The target is an ACT domain-containing protein from Actinomycetota.

Target sequence: MSGPRGEARITNIDGHDIDVPPANHMLVVHNDDQPGQIGFVGTVLGDAGVNINDMHVGRSDKGATMVLAIGSPVPPEVLDRLRAADGILSVYALTG

Starting nanobody (VHH), numbered sequentially along the chain: EVQLVESGGGLVQAGGSLRLSCVASGITIEDKKLAWYRQPPGNERDWVATINYIGTQYADSVKGRFTVSRDNAKNTLYLQMNSLEPEDTATYYCWDRNNKIWGQGTLVTVSS

Predicted structure:
């Protein structure tokens, strides 16, 4: 059972200090901090009809983390496409 | 000079297991971004699994059944395939993302 909606905060993801409210659908994307990764992720999600409601980016010595609040679940084949991409290290889908 | 050579493919019955190997030469595989892909007969090459410096990721269709690993001492990437299904029939390829090099492929046939 999750906590009260809108009151919980996600304050750390994979060693990054990020202060985001939980959303019904979220993606956590780790990438190797090469140019164009935000654009790539946005394009793949947009082509799949998935709106990005909010995005937060954190950096570390091992790369970058994007935390996206999205409007709908990401289809499994779209997740696989993101995971297969050269500059993407991992993709996790979270459902509140 | 970079080469990837897959082996370990063959005929296996549904429910069975098989371990594929990808031996690398001309590079050291430690911490490299390496992947397995597969090409079912008459279809496009599909991503199966990736290993990189932070961990592993799997296609949804193989998650829980396949495991990618590497042995740095043998400079070899492995794909352990369990609970095989006829839909897993394909030529399996090793991919080196850093050098953009494919192996020659090894055929896996899963019979019902």
């Amino acid at each position: 059972m999750s906590g009260p909606r809108g009151e919980a905060r996600i304050t750390n993801i994979d060693g990054h200090d990020i202060d985001v409210p939980p959303a019904n659908h979220m993606l956590v994307v780790h990438n190797d901090d090469q140019p164009g990764q935000i654009g790539f992720v946005g394009t793949v999600l947009g082509d799949a009809g998935v709106n990005i409601n909010d995005m937060h980016v954190g950096r570390s010595d091992k790369g970058a983390t994007m935390v996206l609040a999205i409007g709908s679940p990401v289809p499994p084949e779209v997740l696989d496409r993101l995971r297969a991409a050269d500059g993407i290290l991992s993709v996790y889908a979270l459902t509140g | 000079e970079v080469q990837l050579v897959e082996s370990g493919g063959g005929l296996v019955q549904a429910g069975g297991s098989l371990r594929l190997s990808c031996v690398a030469s001309g590079i050291t595989i430690e911490d490299k971004k390496l992947a397995w892909y597969r090409q079912p007969p008459g279809n496009e090459r599909d991503w199966v699994a990736t290993i990189n410096y932070i961990g592993t990721q799997y296609a949804d269709s193989v998650k829980g059944r396949f495991t990618v690993s590497r042995d740095n001492a043998k400079n070899t990437l492995y794909l352990q395939m369990n609970s095989l299904e006829p839909e897993d029939t394909a030529t399996y390829y090793c991919w080196d993302r850093n050098n953009k090099i494919w192996g020659q492929g090894t055929l896996v046939t899963v019979s019902s």

All structures and effects on binding described here are computed predictions, not laboratory measurements.

The first design combines Ile54Asp, Gln57Leu and Tyr58Val in the binder's CDR2 and is predicted to be very harmful. In the parent, Ile54 rests against target Leu89, while Gln57 hydrogen-bonds to target Arg83 and the backbone of Val91. Binder Tyr58 only grazes the target. The variant cannot be placed reliably, so the loss of polar bonding at 57 and the new charge beside a leucine are only possible causes. The starting design remains the parent.

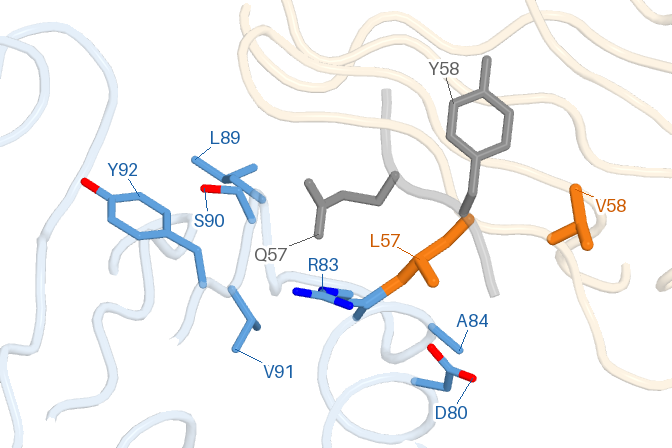
Gln57Leu and Tyr58Val near target Asp80, Arg83 and Val91, with old side chains in gray, new ones in orange and target residues in blue. Only one of the repeated predictions is pictured each time, with dashes for its possible hydrogen bonds; the text goes by what most predictions agree on, which may be fewer bonds.

With Lys33Leu in CDR1, predicted binding is greatly reduced. The parent's lysine forms a salt bridge with target Asp32, whereas the leucine variant yields no dependable complex. A purely hydrophobic side chain may be ill suited to this polar, acidic part of the target. The substitution is discarded.

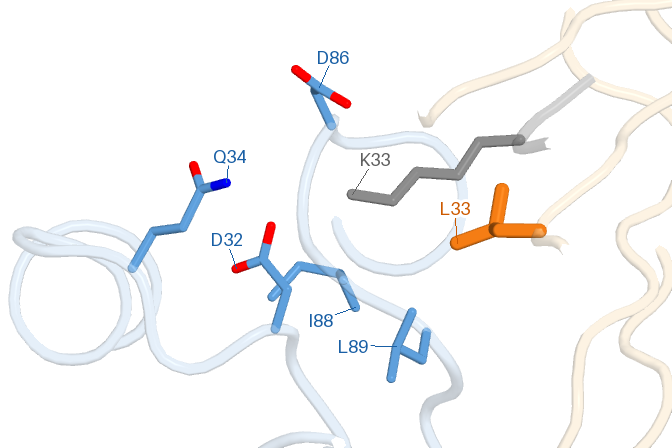
Lys33Leu with target Asp32, Asp86 and Leu89.

Together, Asn52Ala, Tyr53His and Ile54Val are expected to reduce affinity sharply. These CDR2 residues gather around target Leu89 in the parent, with Asn52 bonding to its backbone and Tyr53 to that of target Lys62. Each replacement is smaller, which could loosen the cluster, but the variant's position is too uncertain to confirm this. None is kept.

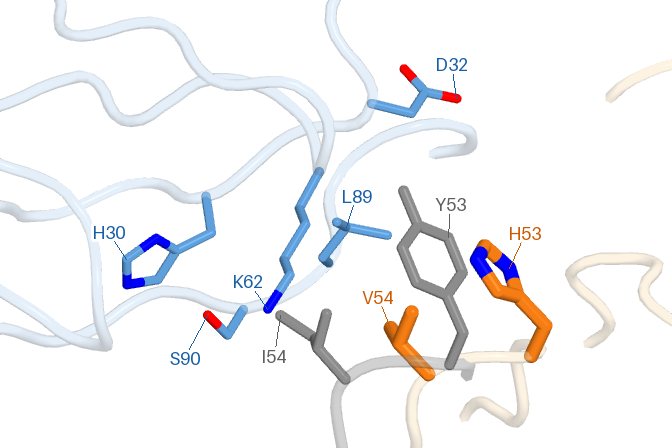
Ile54Val and Tyr53His beside target His30, Lys62 and Leu89.

Lys100Ile, in CDR3, is predicted to be severely damaging. Lys100 pairs with the carboxylate of Asp86 in a target loop, and isoleucine offers that group neither a charge nor a hydrogen bond. No credible bound arrangement emerges, suggesting that the salt bridge helps hold the parent in place. Lysine stays.

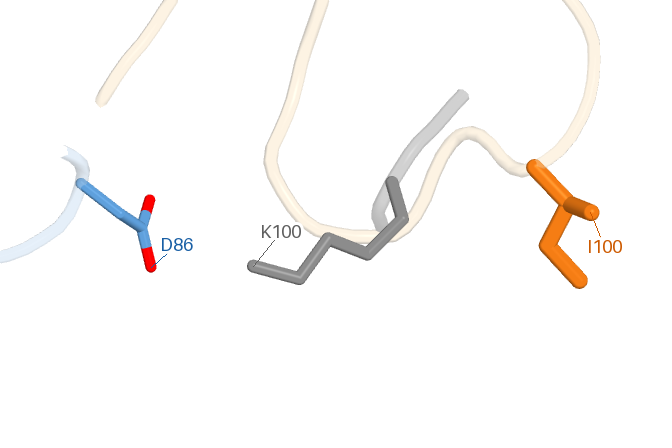
Lys100Ile overlaid on the parent's pose, next to target Asp86.

The modelled interface deteriorates markedly with Thr50Leu in CDR2. Thr50 makes only glancing contact with target Arg83, so its contacts do not explain a loss this large, and the variant has no trustworthy placement. There may be too little room for a larger side chain. Threonine is retained.

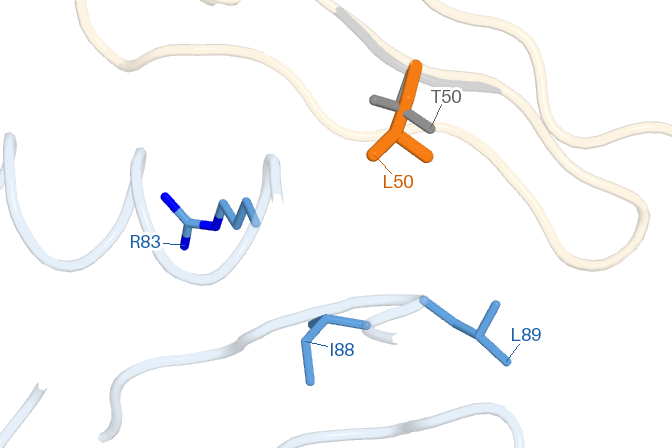
Thr50Leu superimposed on the parent's pose, with target Arg83, Ile88 and Leu89.

A design carrying Thr50Phe, Asn52Gln and Tyr53Phe is predicted to be highly damaging. In the parent, Asn52 and Tyr53 hydrogen-bond to the target backbone at Leu89 and Lys62, respectively. Glutamine moves the amide outward, phenylalanine at 53 lacks the hydroxyl, and position 50 again gains bulk. Any of these could explain why no convincing complex forms, and the parent is unchanged.

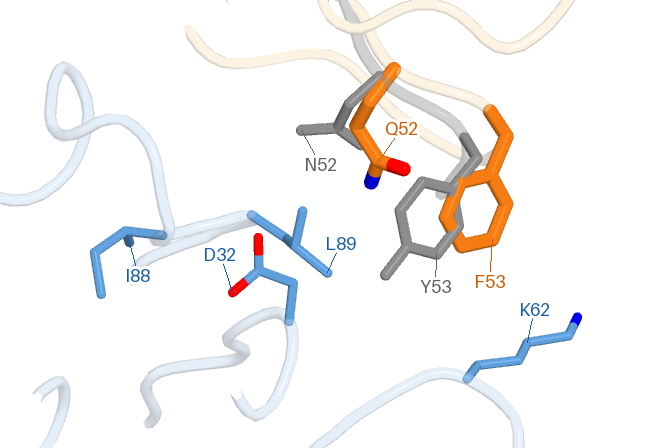
Asn52Gln and Tyr53Phe laid onto the parent's pose, near target Lys62 and Leu89.

Predicted binding is strongly reduced by Lys33Gly, Asn52Arg and Arg97Lys, one substitution in each CDR. The original residues engage target Asp32, Leu89 and the backbone of Ala84 and Ala85, respectively. Lysine at 97 keeps the charge but lacks arginine's broad hydrogen-bonding group, and arginine at 52 may crowd the site. The variant's contacts are uncertain and the effects cannot be separated. All are dropped.

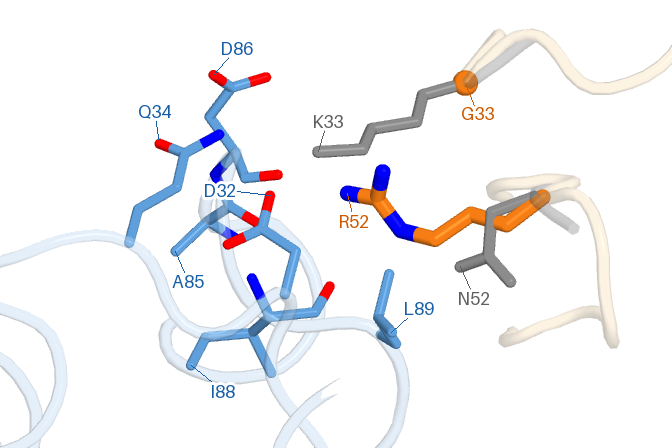
Asn52Arg and Lys33Gly overlaid on the parent's pose, with target Asp32, Asp86 and Leu89.

Gln57Tyr alone is expected to reduce affinity greatly. The parent's glutamine lies along target Arg83 and Ser90, hydrogen-bonding to Arg83 and to the strand backbone at Val91. Its flexible amide can both donate and accept hydrogen bonds, in a geometry that a rigid ring probably cannot match. The variant finds no reliable position, and glutamine is kept.

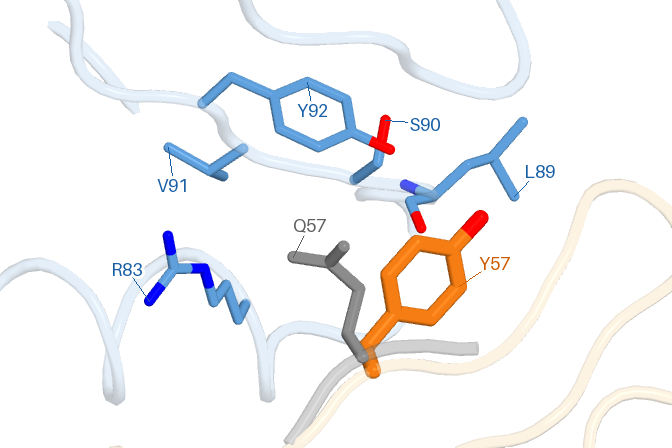
Gln57Tyr beside target Arg83, Ser90 and Val91.

The combination of Tyr53Trp, Ile54Gln and Ala59Lys in CDR2 is predicted to be advantageous. Trp53 preserves the bond to the target's Lys62 backbone and the contact with Leu89, while Gln54 reaches target His30 as well as Leu89. Where Ala59 scarcely met the target helix, Lys59 lies against Asp80 and forms a salt bridge with it. Elsewhere, binder Lys33 gains contact with target Leu89, and binder Tyr37 and Trp95 gain hydrogen bonds to the target's Ala84 backbone and Asp86, respectively. No single substitution can be credited. This design becomes the parent.

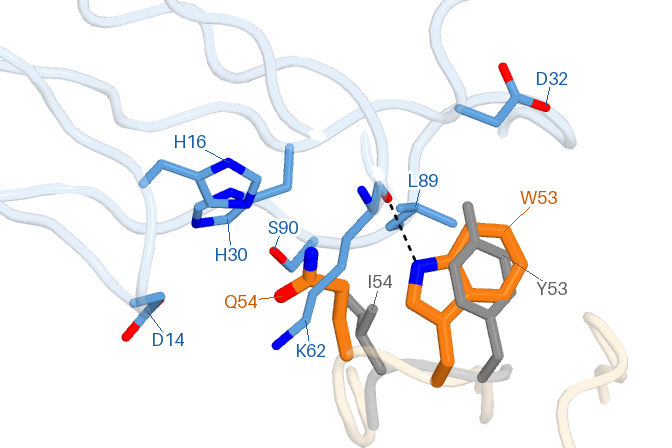
Tyr53Trp and Ile54Gln with target His30, Lys62 and Leu89.

In the new parent, Trp53Leu is predicted to be very harmful. The tryptophan both touches target Leu89 and hydrogen-bonds to the backbone of target Lys62. Leucine is smaller and has no side-chain donor, and the variant cannot be positioned with confidence. Hydrophobic character alone appears insufficient here, so Trp53 stays.

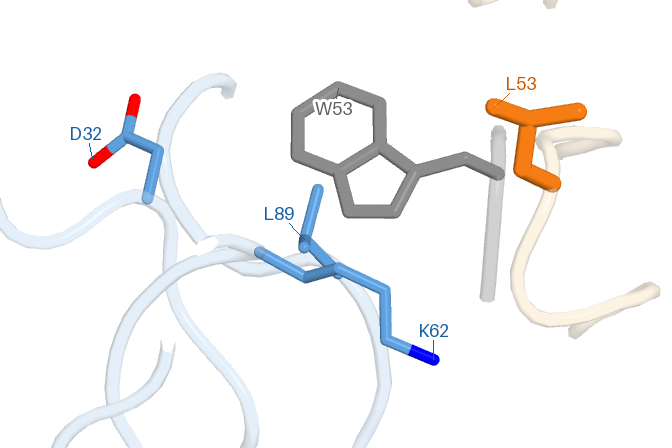
Trp53Leu near target Asp32, Lys62 and Leu89.

When Asn52Ser, Trp53Arg and Gln54Tyr are introduced together, predicted binding is reduced. Ser52 keeps the backbone bond to target Leu89 but loses the packing, and Arg53 merely brushes target Lys62. Tyr54 still meets target His30 and Leu89, and its backbone bonds to target Tyr92. The salt bridge with target Asp32 passes from binder Lys33 to Arg97, and binder Trp95 no longer rests against target Asp86. The new bonds apparently do not offset the lost contacts, and the design is set aside.

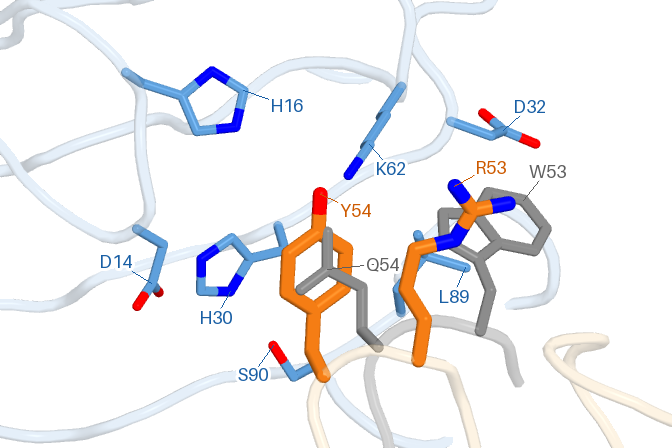
Gln54Tyr and Trp53Arg with target His30, Lys62 and Leu89.

Lys33Gln is expected to reduce affinity. In this parent, Lys33 pairs with target Asp32, bonds to the backbone of Asp86 and lies against Leu89. Glutamine keeps only faint contact with target Asp86, Ile88 and Leu89, and binder Trp53 loses its bond to target Lys62. The amide seems poorly placed to take over any of the lysine's interactions and is not adopted.

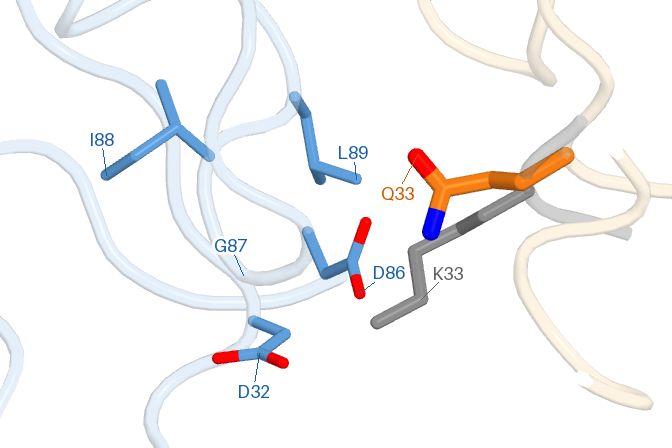
Lys33Gln among target Asp32, Asp86, Ile88 and Leu89.

Lys59Arg is predicted to be tolerated, with essentially no change in binding. Arginine still lies against target Asp80 but does not form the lysine's salt bridge. This suggests that the bridge itself is dispensable when a long, basic side chain maintains the contact. The parent keeps Lys59.

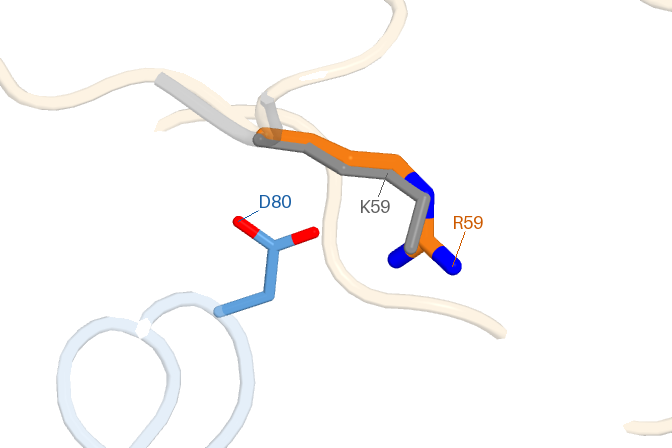
Lys59Arg next to target Asp80.

With Trp53Gln, the modelled interface deteriorates severely. Glutamine hardly reaches target Lys62 and gives up both the backbone bond there and the contact with target Leu89. Binder Lys33 and Trp95 also lose their hydrogen bonds to target Asp86, as does binder Tyr37 to target Ala84. The large ring may therefore help seat the whole binder, and it is retained.

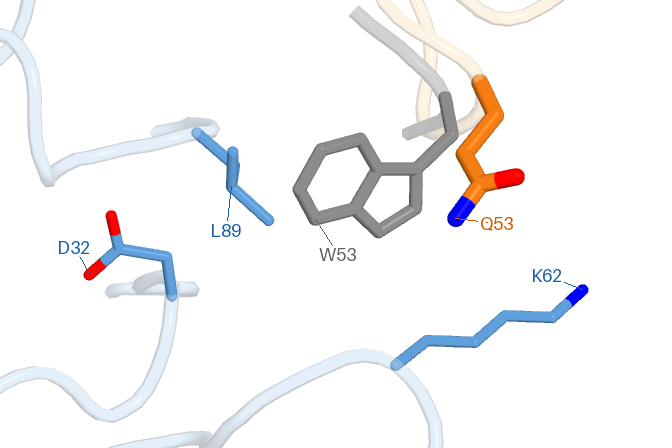
Trp53Gln with target Asp32, Lys62 and Leu89.

On its own, Gln54Tyr is expected to enhance affinity. Tyrosine touches the same target residues as glutamine, His30 and Leu89, so no new partner explains the gain, although a flat ring may cover these strand residues more fully. The result implies that the earlier loss with Asn52Ser and Trp53Arg arose from one or both of those substitutions. Tyr54 is carried forward in the new parent.

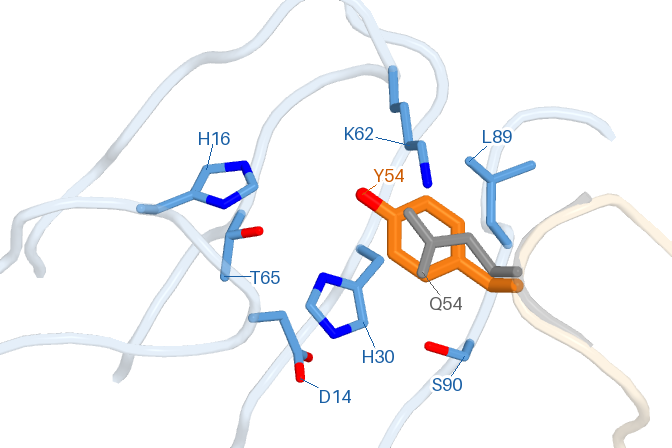
Gln54Tyr beside target His16, His30 and Leu89.

Predicted binding is improved by Lys33Asn. Asparagine keeps the hydrogen bond to the backbone of target Asp86 while giving up the salt bridge with Asp32 and the contact with Leu89, so contacts alone do not account for the gain. A short polar side chain may make that bond at less cost in flexibility and desolvation than lysine, whereas the longer glutamine did not make it. This design becomes the parent.

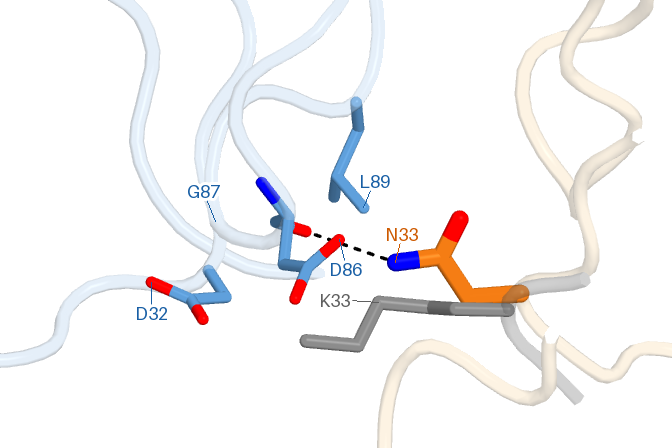
Lys33Asn with target Asp32, Asp86 and Leu89.

Arg97Tyr in CDR3 is predicted to be harmful. Arg97 hydrogen-bonds to the target backbone at Arg83, Ala84, Ala85 and Ile88, where a helix gives way to a loop, and forms a salt bridge with Asp86. Tyrosine retains only the Ala84 bond and the packing against Asp86. Binder Asn33 and Trp95 also lose their bonds to target Asp86. The exposed carbonyls of a helix end probably suit a positive group with several donors, and arginine is kept.

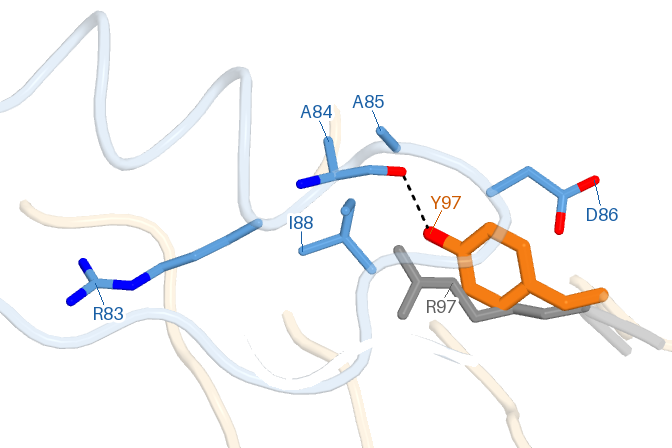
Arg97Tyr near target Arg83, Ala84, Ala85, Asp86 and Ile88.

The modelled interface deteriorates with Gln57Phe. The ring lies against target Arg83 and Ser90 and also reaches Tyr92, but it cannot reproduce glutamine's hydrogen bonds to Arg83 and the Val91 backbone. Binder Trp53 loses its bond to target Lys62 as well. Extra packing seems a poor exchange for polar bonding here, and the parent stands.

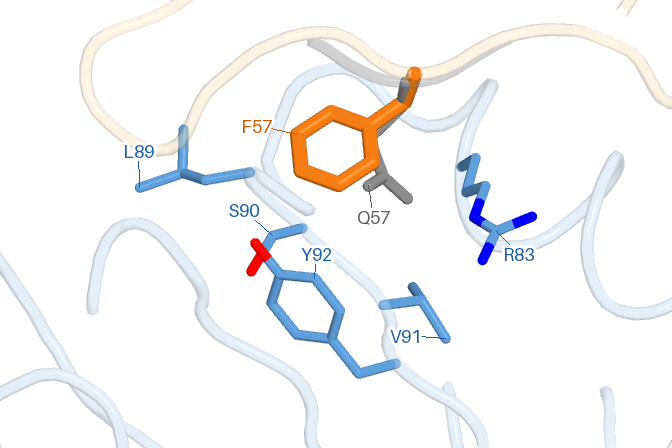
Gln57Phe with target Arg83, Ser90, Val91 and Tyr92.

The best design carries Lys33Asn, Tyr53Trp, Ile54Tyr and Ala59Lys. Its interface is modelled with confidence, and its predicted binding is greatly improved over the start.

Final sequence: EVQLVESGGGLVQAGGSLRLSCVASGITIEDKNLAWYRQPPGNERDWVATINWYGTQYKDSVKGRFTVSRDNAKNTLYLQMNSLEPEDTATYYCWDRNNKIWGQGTLVTVSS

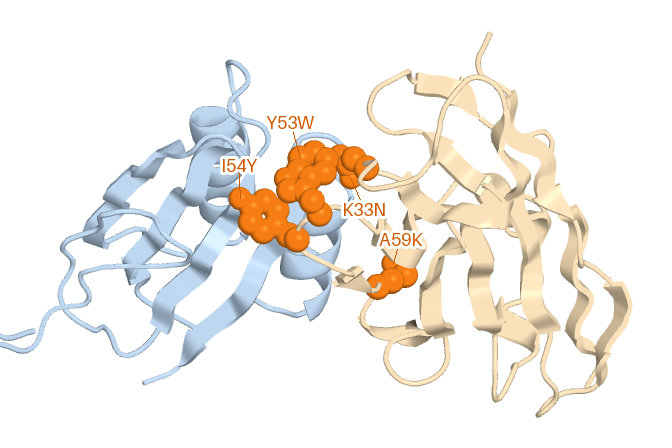
The final complex, with the target in pale blue, the binder in pale orange and side chains that differ from the start as orange spheres.

Against this target, the predictions favor aromatic packing around Leu89 combined with hydrogen bonds to exposed backbone. In the binder's CDR2, this means tryptophan at 53, which also bonds to target Lys62, tyrosine at 54 against target His30, and the amides Asn52 and Gln57 along the target strand. The target loop around Asp86 is best met by polar and basic binder residues: Arg97, Lys100 and a short amide at 33, supported by Trp95. Along the target helix at Asp80 to Ala84, binder Tyr37, Trp47 and Asp60 supply framework contacts that were never varied, and either lysine or arginine serves at 59.

The predictions disfavor leucine or glutamine at binder positions 33 and 53, aromatic rings at 57 and 97, added bulk at 50, and a hydrophobic replacement for Lys100. More generally, they discourage trading a well-placed hydrogen bond to the target backbone for extra hydrophobic surface.